Q: The target is the ethyl tert-butyl ether degradation protein EthD from Pseudomonadota.

Target sequence: MFIRCAFFQGNVKPGMEDAFNRYIRDNLVPLWTRFPGAQEVRVLRQVESDVADPHFGMVLSVRYPSREAIEIALASEVRMKSKEVSKDMIAMFDGTVFHTVFSADEYALPTD

Starting nanobody, numbered sequentially along the chain: QVQLVETGGGLVQAGGSLRLSCAASGSINRNYAMGWFRQAPGKEREFVATITYSGSLTYYADSVKGRFTISRDNGKNMVYLQMHSLKPEDTAIYYCAAIPLFPRDDPENIIYWGQGTQVTVSS

In silico complex, binder last:
Amino acid sequence: MFIRCAFFQGNVKPGMEDAFNRYIRDNLVPLWTRFPGAQEVRVLRQVESDVADPHFGMVLSVRYPSREAIEIALASEVRMKSKEVSKDMIAMFDGTVFHTVFSADEYALPTD
Amino acid sequence: QVQLVETGGGLVQAGGSLRLSCAASGSINRNYAMGWFRQAPGKEREFVATITYSGSLTYYADSVKGRFTISRDNGKNMVYLQMHSLKPEDTAIYYCAAIPLFPRDDPENIIYWGQGTQVTVSS
Repeated sequence: MFIRCAFFQGNVKPGMEDAFNRYIRDNLVPLWTRFPGAQEVRVLRQVESDVADPHFGMVLSVRYPSREAIEIALASEVRMKSKEVSKDMIAMFDGTVFHTVFSADEYALPTD
Repeated sequence: QVQLVETGGGLVQAGGSLRLSCAASGSINRNYAMGWFRQAPGKEREFVATITYSGSLTYYADSVKGRFTISRDNGKNMVYLQMHSLKPEDTAIYYCAAIPLFPRDDPENIIYWGQGTQVTVSS
């Protein structure tokens, strides 16, 4: 399986943390969870790290069954809308965004 | 640099067929998804269809399912949209798009668009 992450390297602008989180929850999560082929959407917020840099103010993680499913999702209408809607989120953020695709193996926990 | 050139638009009667072609630049590779969008007068640009680089998966807007077929020929760097059973509501400028999977290095133009080709469906 494949996981595409958007790494938001930097910080939410001072005093905007609550507005940033509400905007994501109310305007972007409803779009991200409708990406064609998406199997799981996680919105991660860094709470602590043993290094000062890099700092990730947010990581968007989306799981897909294949790399080709990522291609379909990124060319979809809902993804195009999410990019437009995301402009207001990005305006609350000081930093850069980069993307990484991981191949991932998932293992069941023992059920003894 | 990505360049896209659409051809094949025109005037057609309702119920007719057209085939649109998109010539993509040689810089298009497996890191680009390809698709078709359209824009009717006074409306926002809307999704029509997309195809994976390998051609193994396609995805269509509900309004065109069963009537339109997207395909590609990577040897010729071509993407096609075969349109059947055309309706007056399909009248629009049709745009070919190349969507990079990793757009970090092009923040101003994450989606590459062609110039568009006009499709007009008369009743």

A: All structures and outcomes here are computed predictions, not laboratory measurements.

Q: What does P103I do in the nanobody's CDR3?

A: The modelled interaction gets much weaker. Pro103 rests against the target's His99, whereas the isoleucine mutant cannot be placed reliably on the target. Proline's rigid ring may hold the loop in a shape that fits.

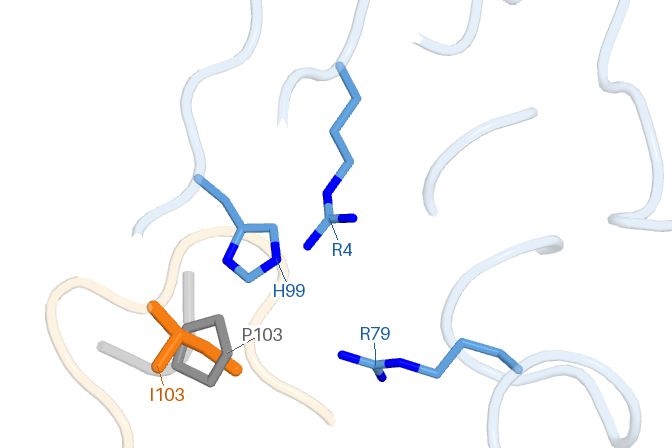
P103I beside target Arg4, Arg79 and His99, with the old side chain gray, the new one orange and target residues blue. Each close-up shows one of several predicted models, with close polar atoms joined by dashes; some don't hold up in repeat predictions, and the text doesn't count them.

Q: What about A33R in CDR1 with I99Y and F102V in CDR3?

A: This mutant is predicted to bind far worse. Originally, Ala33 meets target Glu71, Ile99 meets Leu74, Ala75 and Met80, and Phe102 meets His99 and Val101. No dependable arrangement emerges afterward. The larger arginine and tyrosine may crowd the interface, though their effects cannot be separated from the loss of phenylalanine.

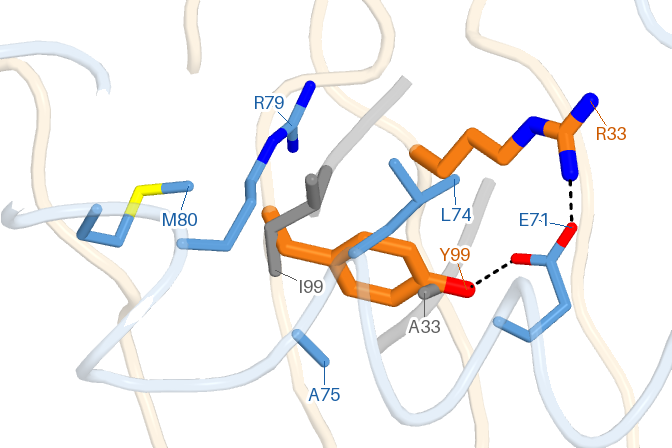
I99Y and A33R with target Glu71, Leu74, Ala75 and Met80.

Q: And A33V alone?

A: It comes out ahead in the prediction and becomes the running best. Valine touches target Glu71 just as alanine does, and its extra methyl groups probably fill the space better. The gain comes despite the binder's Glu46 now lying near the similarly charged target Glu77.

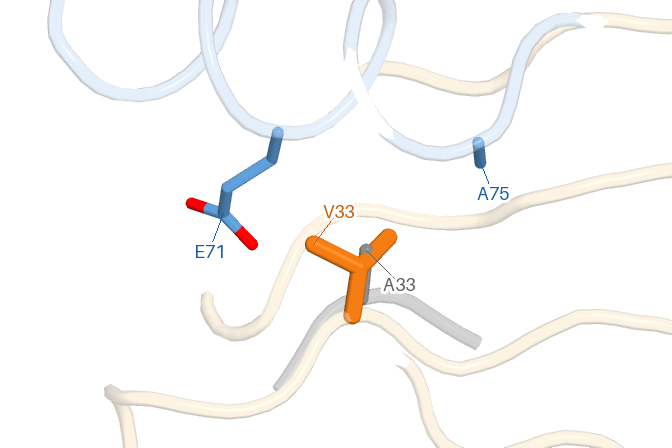
A33V next to target Glu71 and Ala75.

Q: How do L57W and T58F in CDR2 fare with I99V?

A: They are expected to hurt badly. In the running best, Leu57 lies against target Glu68 and Ile72, Thr58 grazes Ile72, and Ile99 covers Leu74 and Ala75. The mutant's placement is uncertain, so crowding in CDR2 and thinner hydrophobic coverage from Val99 are only possibilities.

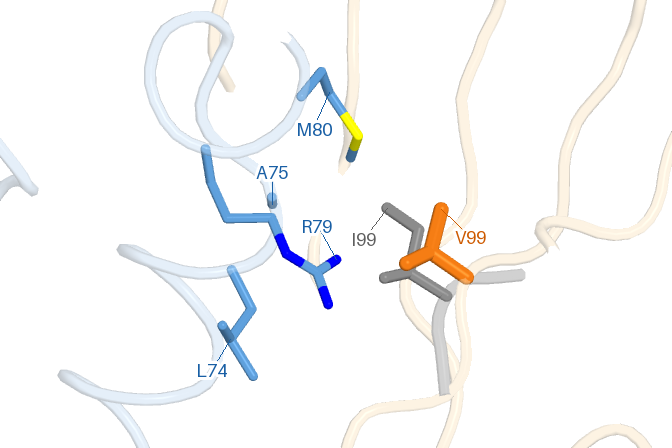
I99V among target Leu74, Ala75, Arg79 and Met80.

Q: What happens with Y32K, V33K and L101R?

A: Predicted binding falls sharply, with no trustworthy complex. Before the substitutions, Tyr32 skims target Glu71 and Val33 rests on it, while CDR3's Leu101 contacts Glu71 and Leu74 and hydrogen-bonds through its backbone to target Arg4. Positive charges might seem suited to a glutamate, but this patch may need snug nonpolar packing instead.

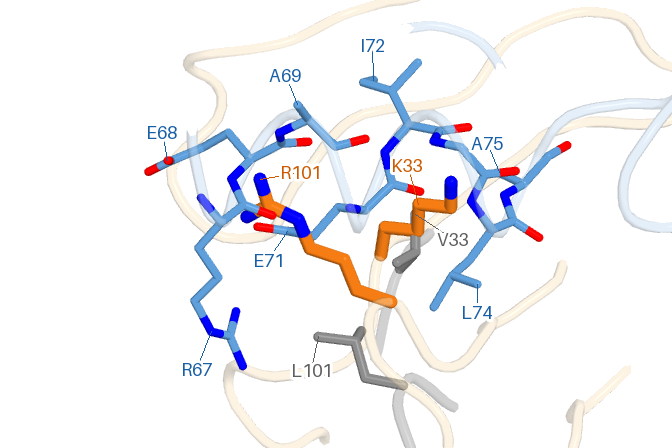
L101R and V33K laid onto the earlier design's pose, with target Arg67, Glu71, Leu74 and Ala75.

Q: What does T50Y do in CDR2?

A: It comes out far behind in the prediction. Tyrosine keeps threonine's contact with target Ala75, but the binder's framework residue Phe47 stops packing against target Glu77, and binder Glu46 also leaves that residue's vicinity. The large ring may push the neighboring framework away.

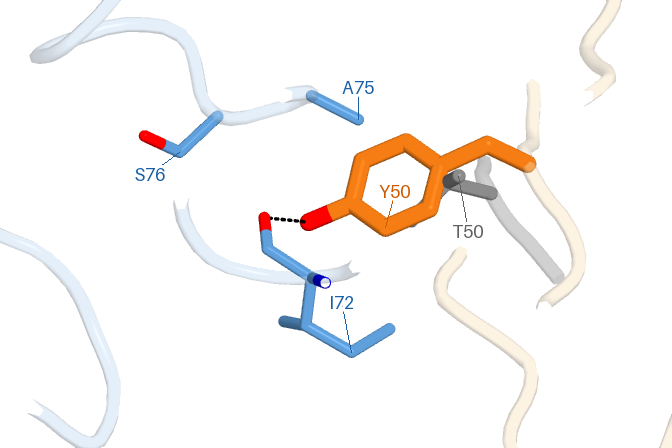
T50Y alongside target Ile72, Ala75 and Ser76.

Q: How about N31Y, L57Q and P100F, one in each CDR?

A: The modelled interaction is much weaker. Asn31 had a hydrogen bond to target Arg67, Leu57 sat against Glu68 and Ile72, and Pro100 brushed Leu74. The mutant has no reliable placement to show which change matters, although polar glutamine is plausibly a poorer partner for Ile72.

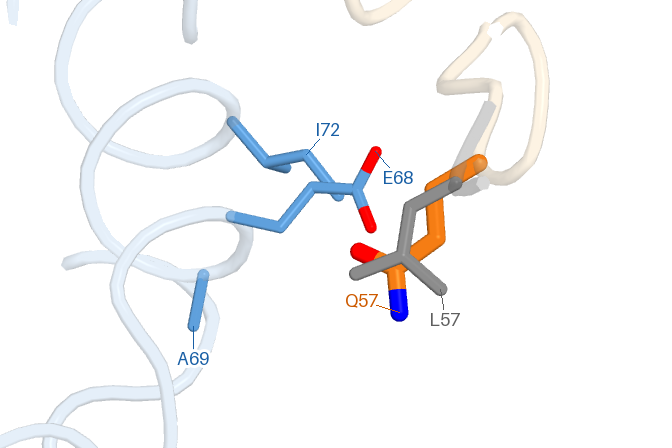
L57Q with target Glu68, Ala69 and Ile72.

Q: And T58Y by itself?

A: Predicted binding is about the same, so Thr58 stays. Both side chains only graze target Ile72, which suggests that this position has room for a ring but little use for one.

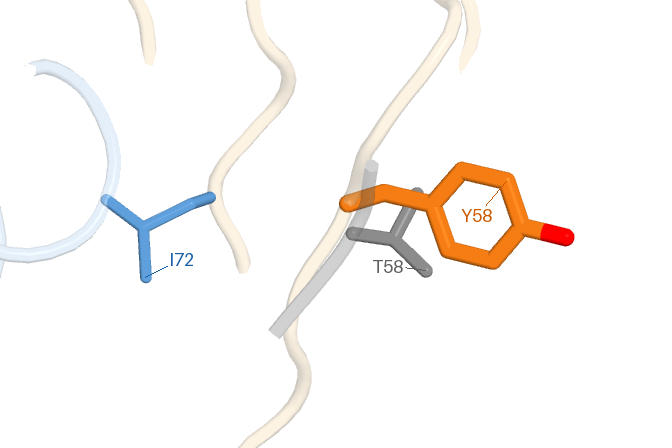
T58Y near target Ile72.

Q: What comes of N31Q, L101I and R104N?

A: The mutant is predicted to bind much worse, and its position on the target is unresolved. The original residues all make contacts: Asn31 with target Arg67, Leu101 with Arg4, Glu71 and Leu74, and CDR3's Arg104 with Phe98. Even conservative changes in length or branching may disturb such a fit.

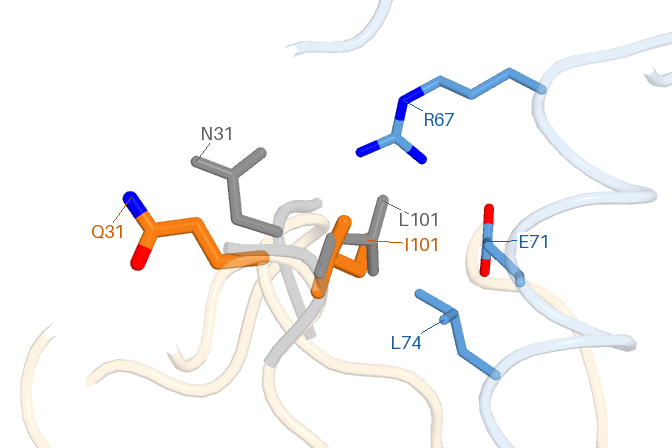
L101I and N31Q with target Arg67, Glu71 and Leu74.

Q: What does L57F do?

A: It comes out level in the prediction and is not kept. Leucine touches target Glu68 and Ile72, while phenylalanine retains only Ile72, and the nanobody shifts. Binder Val33 trades target Glu71 for Ala75, Phe47 reaches Met80, and Thr50 hydrogen-bonds to the Ala75 backbone, but Arg30 loses its backbone bond to Arg67. Gains and losses seem to cancel.

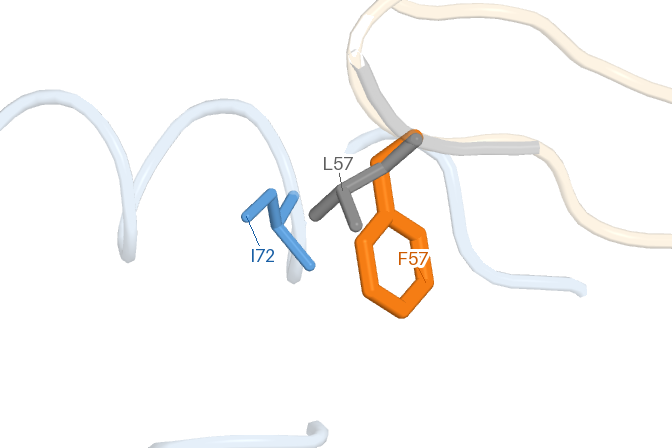
L57F beside target Ile72, with the old binder laid onto the new pose.

Q: What about T50V, L101W and R104L?

A: Together they are expected to hurt greatly. Thr50 had rested on target Ala75, Leu101 on Glu71 and Leu74, and Arg104 on Phe98, and no convincing complex forms with their replacements. Tryptophan may be too large for leucine's place, but this mutant does not isolate it.

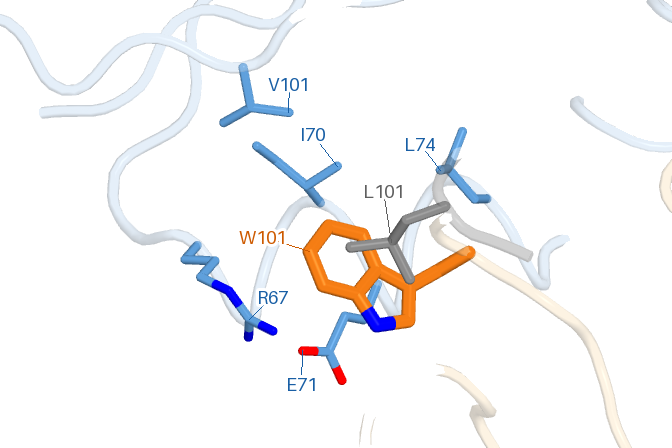
L101W among target Arg67, Ile70, Glu71, Leu74 and Val101.

Q: How does T52S in CDR2 fare?

A: The modelled interaction gets stronger, and T52S joins A33V in the running best. Serine keeps threonine's contacts with target Glu68 and Glu71 but gives up Ile72, and binder Glu46 is no longer close to target Glu77. Removing a methyl group may ease a tight fit while retaining a hydroxyl beside the glutamates.

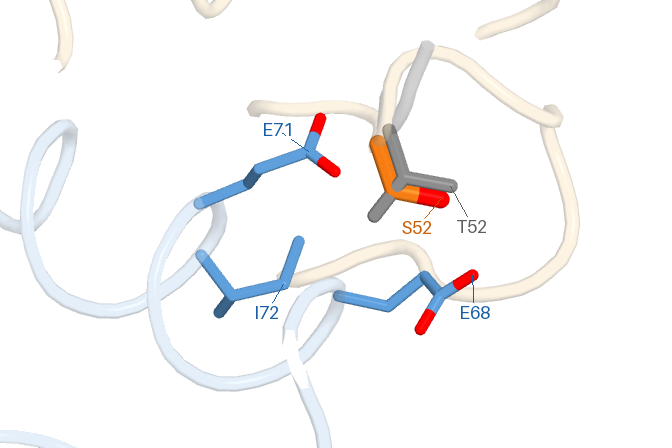
T52S with target Glu68, Glu71 and Ile72.

Q: And Y32I, I51F and S54N together?

A: This mutant is predicted to bind better, and all three carry forward. In CDR2, Ser54 only skims target Glu68, whereas Asn54 lies against it and forms a hydrogen bond. Binder Phe47 also gains a backbone hydrogen bond to target Glu77. Before and after, position 32 has no lasting contact and position 51 just brushes target Ile72. The amide's longer reach is a plausible explanation, though it is not tested alone.

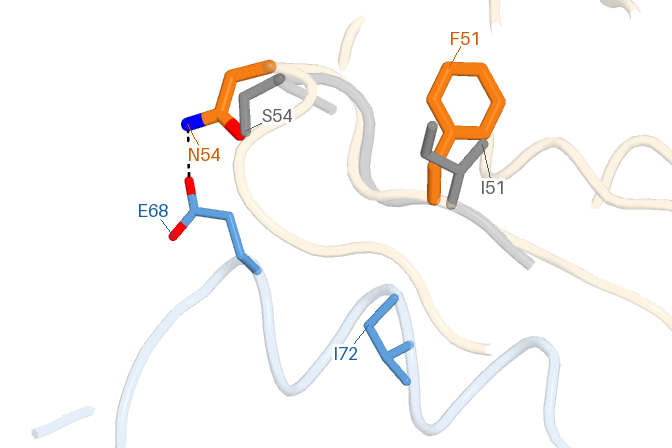
S54N and I51F beside target Glu68 and Ile72.

Q: What happens when T50V is combined with D105I and N109E in CDR3?

A: The prediction puts it far behind. Val50 preserves threonine's contacts with target Ile72 and Ala75, and position 105 stays disengaged. Glu109, however, loses Asn109's contact with target Lys83 despite the complementary charge. Binder Phe47 and Pro103 also lose target Ala75 and His99, respectively, perhaps because CDR3 settles differently.

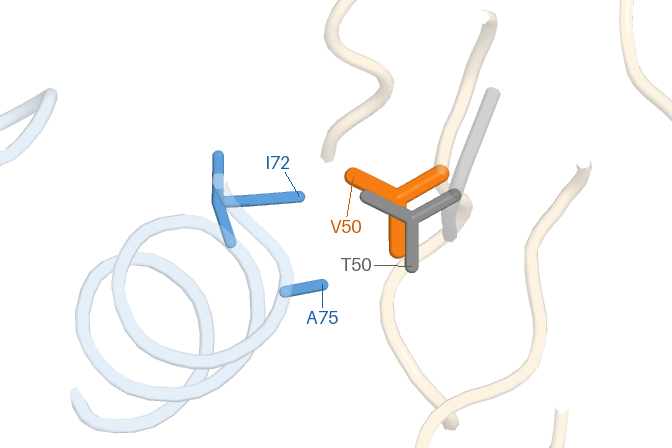
T50V next to target Ile72 and Ala75.

Q: What about S56K in CDR2 with P100K and I110G in CDR3?

A: They are expected to help, and the mutant becomes the running best. Ser56's faint contact with target Glu68 disappears, and positions 100 and 110 engage no target residue consistently in either design. Binder Arg104 does gain contact with target Phe98, possibly through a loop adjustment, but direct contacts at the substituted positions do not explain the result.

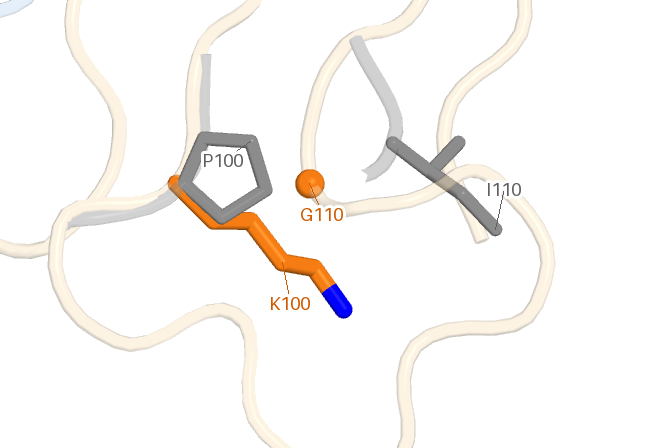
I110G and P100K, with no target residue close enough to be drawn.

Q: How do S52G, L57F and L101I fare?

A: The modelled interaction weakens greatly. Unlike serine, Gly52 misses target Glu68 and scarcely reaches Glu71. Ile101 keeps target Arg4 and Leu74 but loses Glu71, while Phe57 retains Glu68 and Ile72. Poorer packing around Glu71 may outweigh a new contact between binder Phe102 and target Thr100.

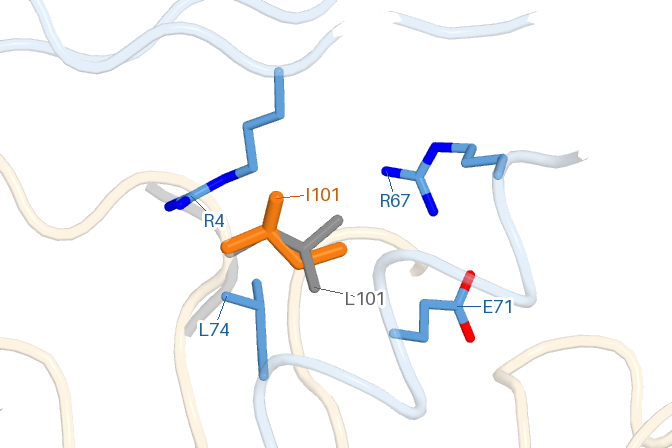
L101I with target Arg4, Arg67, Glu71 and Leu74.

Q: And S52L?

A: It is predicted to bind far worse. Leucine adds target Ile72 to serine's contacts with Glu68 and Glu71, and binder Phe37 and Asn109 pick up target Ala75 and Lys83. Yet binder Thr50 loses Ile72 and Ala75, and Asn54 loses its hydrogen bond to Glu68. The extra bulk seems to displace useful neighbors.

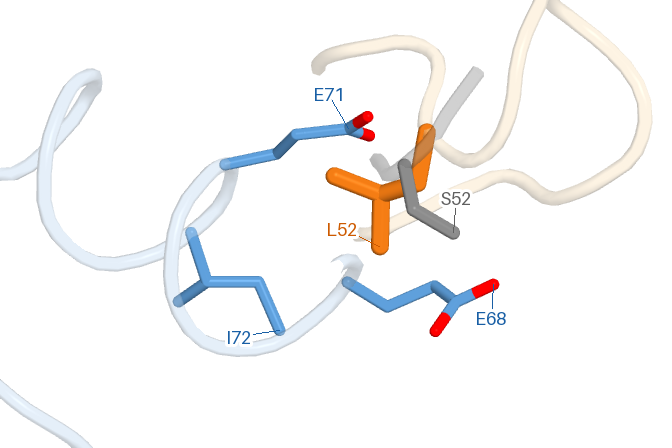
S52L alongside target Glu68, Glu71 and Ile72.

Q: Which design is best overall?

A: The one carrying Y32I, A33V, I51F, T52S, S54N, S56K, P100K and I110G. It is predicted to bind far better than the starting nanobody, and its interface is modelled with confidence.

Its sequence: QVQLVETGGGLVQAGGSLRLSCAASGSINRNIVMGWFRQAPGKEREFVATFSYNGKLTYYADSVKGRFTISRDNGKNMVYLQMHSLKPEDTAIYYCAAIKLFPRDDPENGIYWGQGTQVTVSS

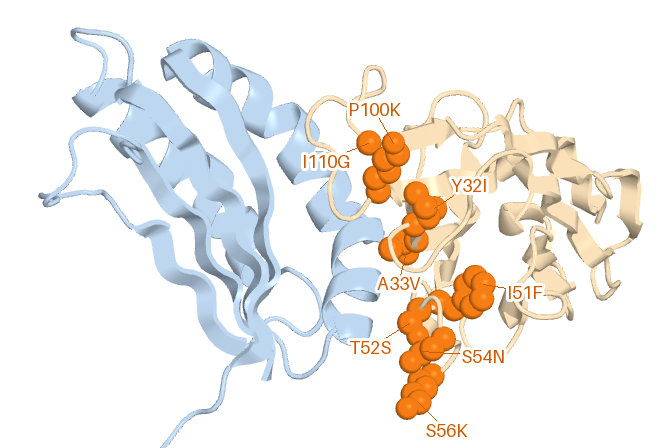
The whole final complex, with the target pale blue, the binder pale orange and side chains that differ from the start as orange spheres.

Q: What does this target want from a binder?

A: The predictions favor a close fit along the target's helical surface from Arg67 to Lys83. At its polar end, binder Arg30's backbone and Asn31 hydrogen-bond to Arg67, Asn54 to Glu68, and Tyr53's backbone to Glu71. The clearest preferences, each shown by a single substitution, are compact valine at binder position 33 and small, polar serine at 52.

Further along, they favor nonpolar packing: binder Thr50, Leu57 and Tyr59 cover target Ile72, while Phe37, Phe47, Ile99 and Ile111 share the patch around Leu74, Ala75 and Met80. In CDR3, Leu101 bridges target Glu71 and Leu74, and Phe102, Pro103 and Arg104 meet the target strand bearing Phe98, His99 and Val101.

The predictions argue against bulk at binder positions 50 and 52 and against isoleucine in place of Pro103, while phenylalanine at 57 or tyrosine at 58 adds nothing. Long positive side chains at 33 and replacements of Asn31, Ile99 or Leu101 also look risky, although that evidence comes only from combined substitutions.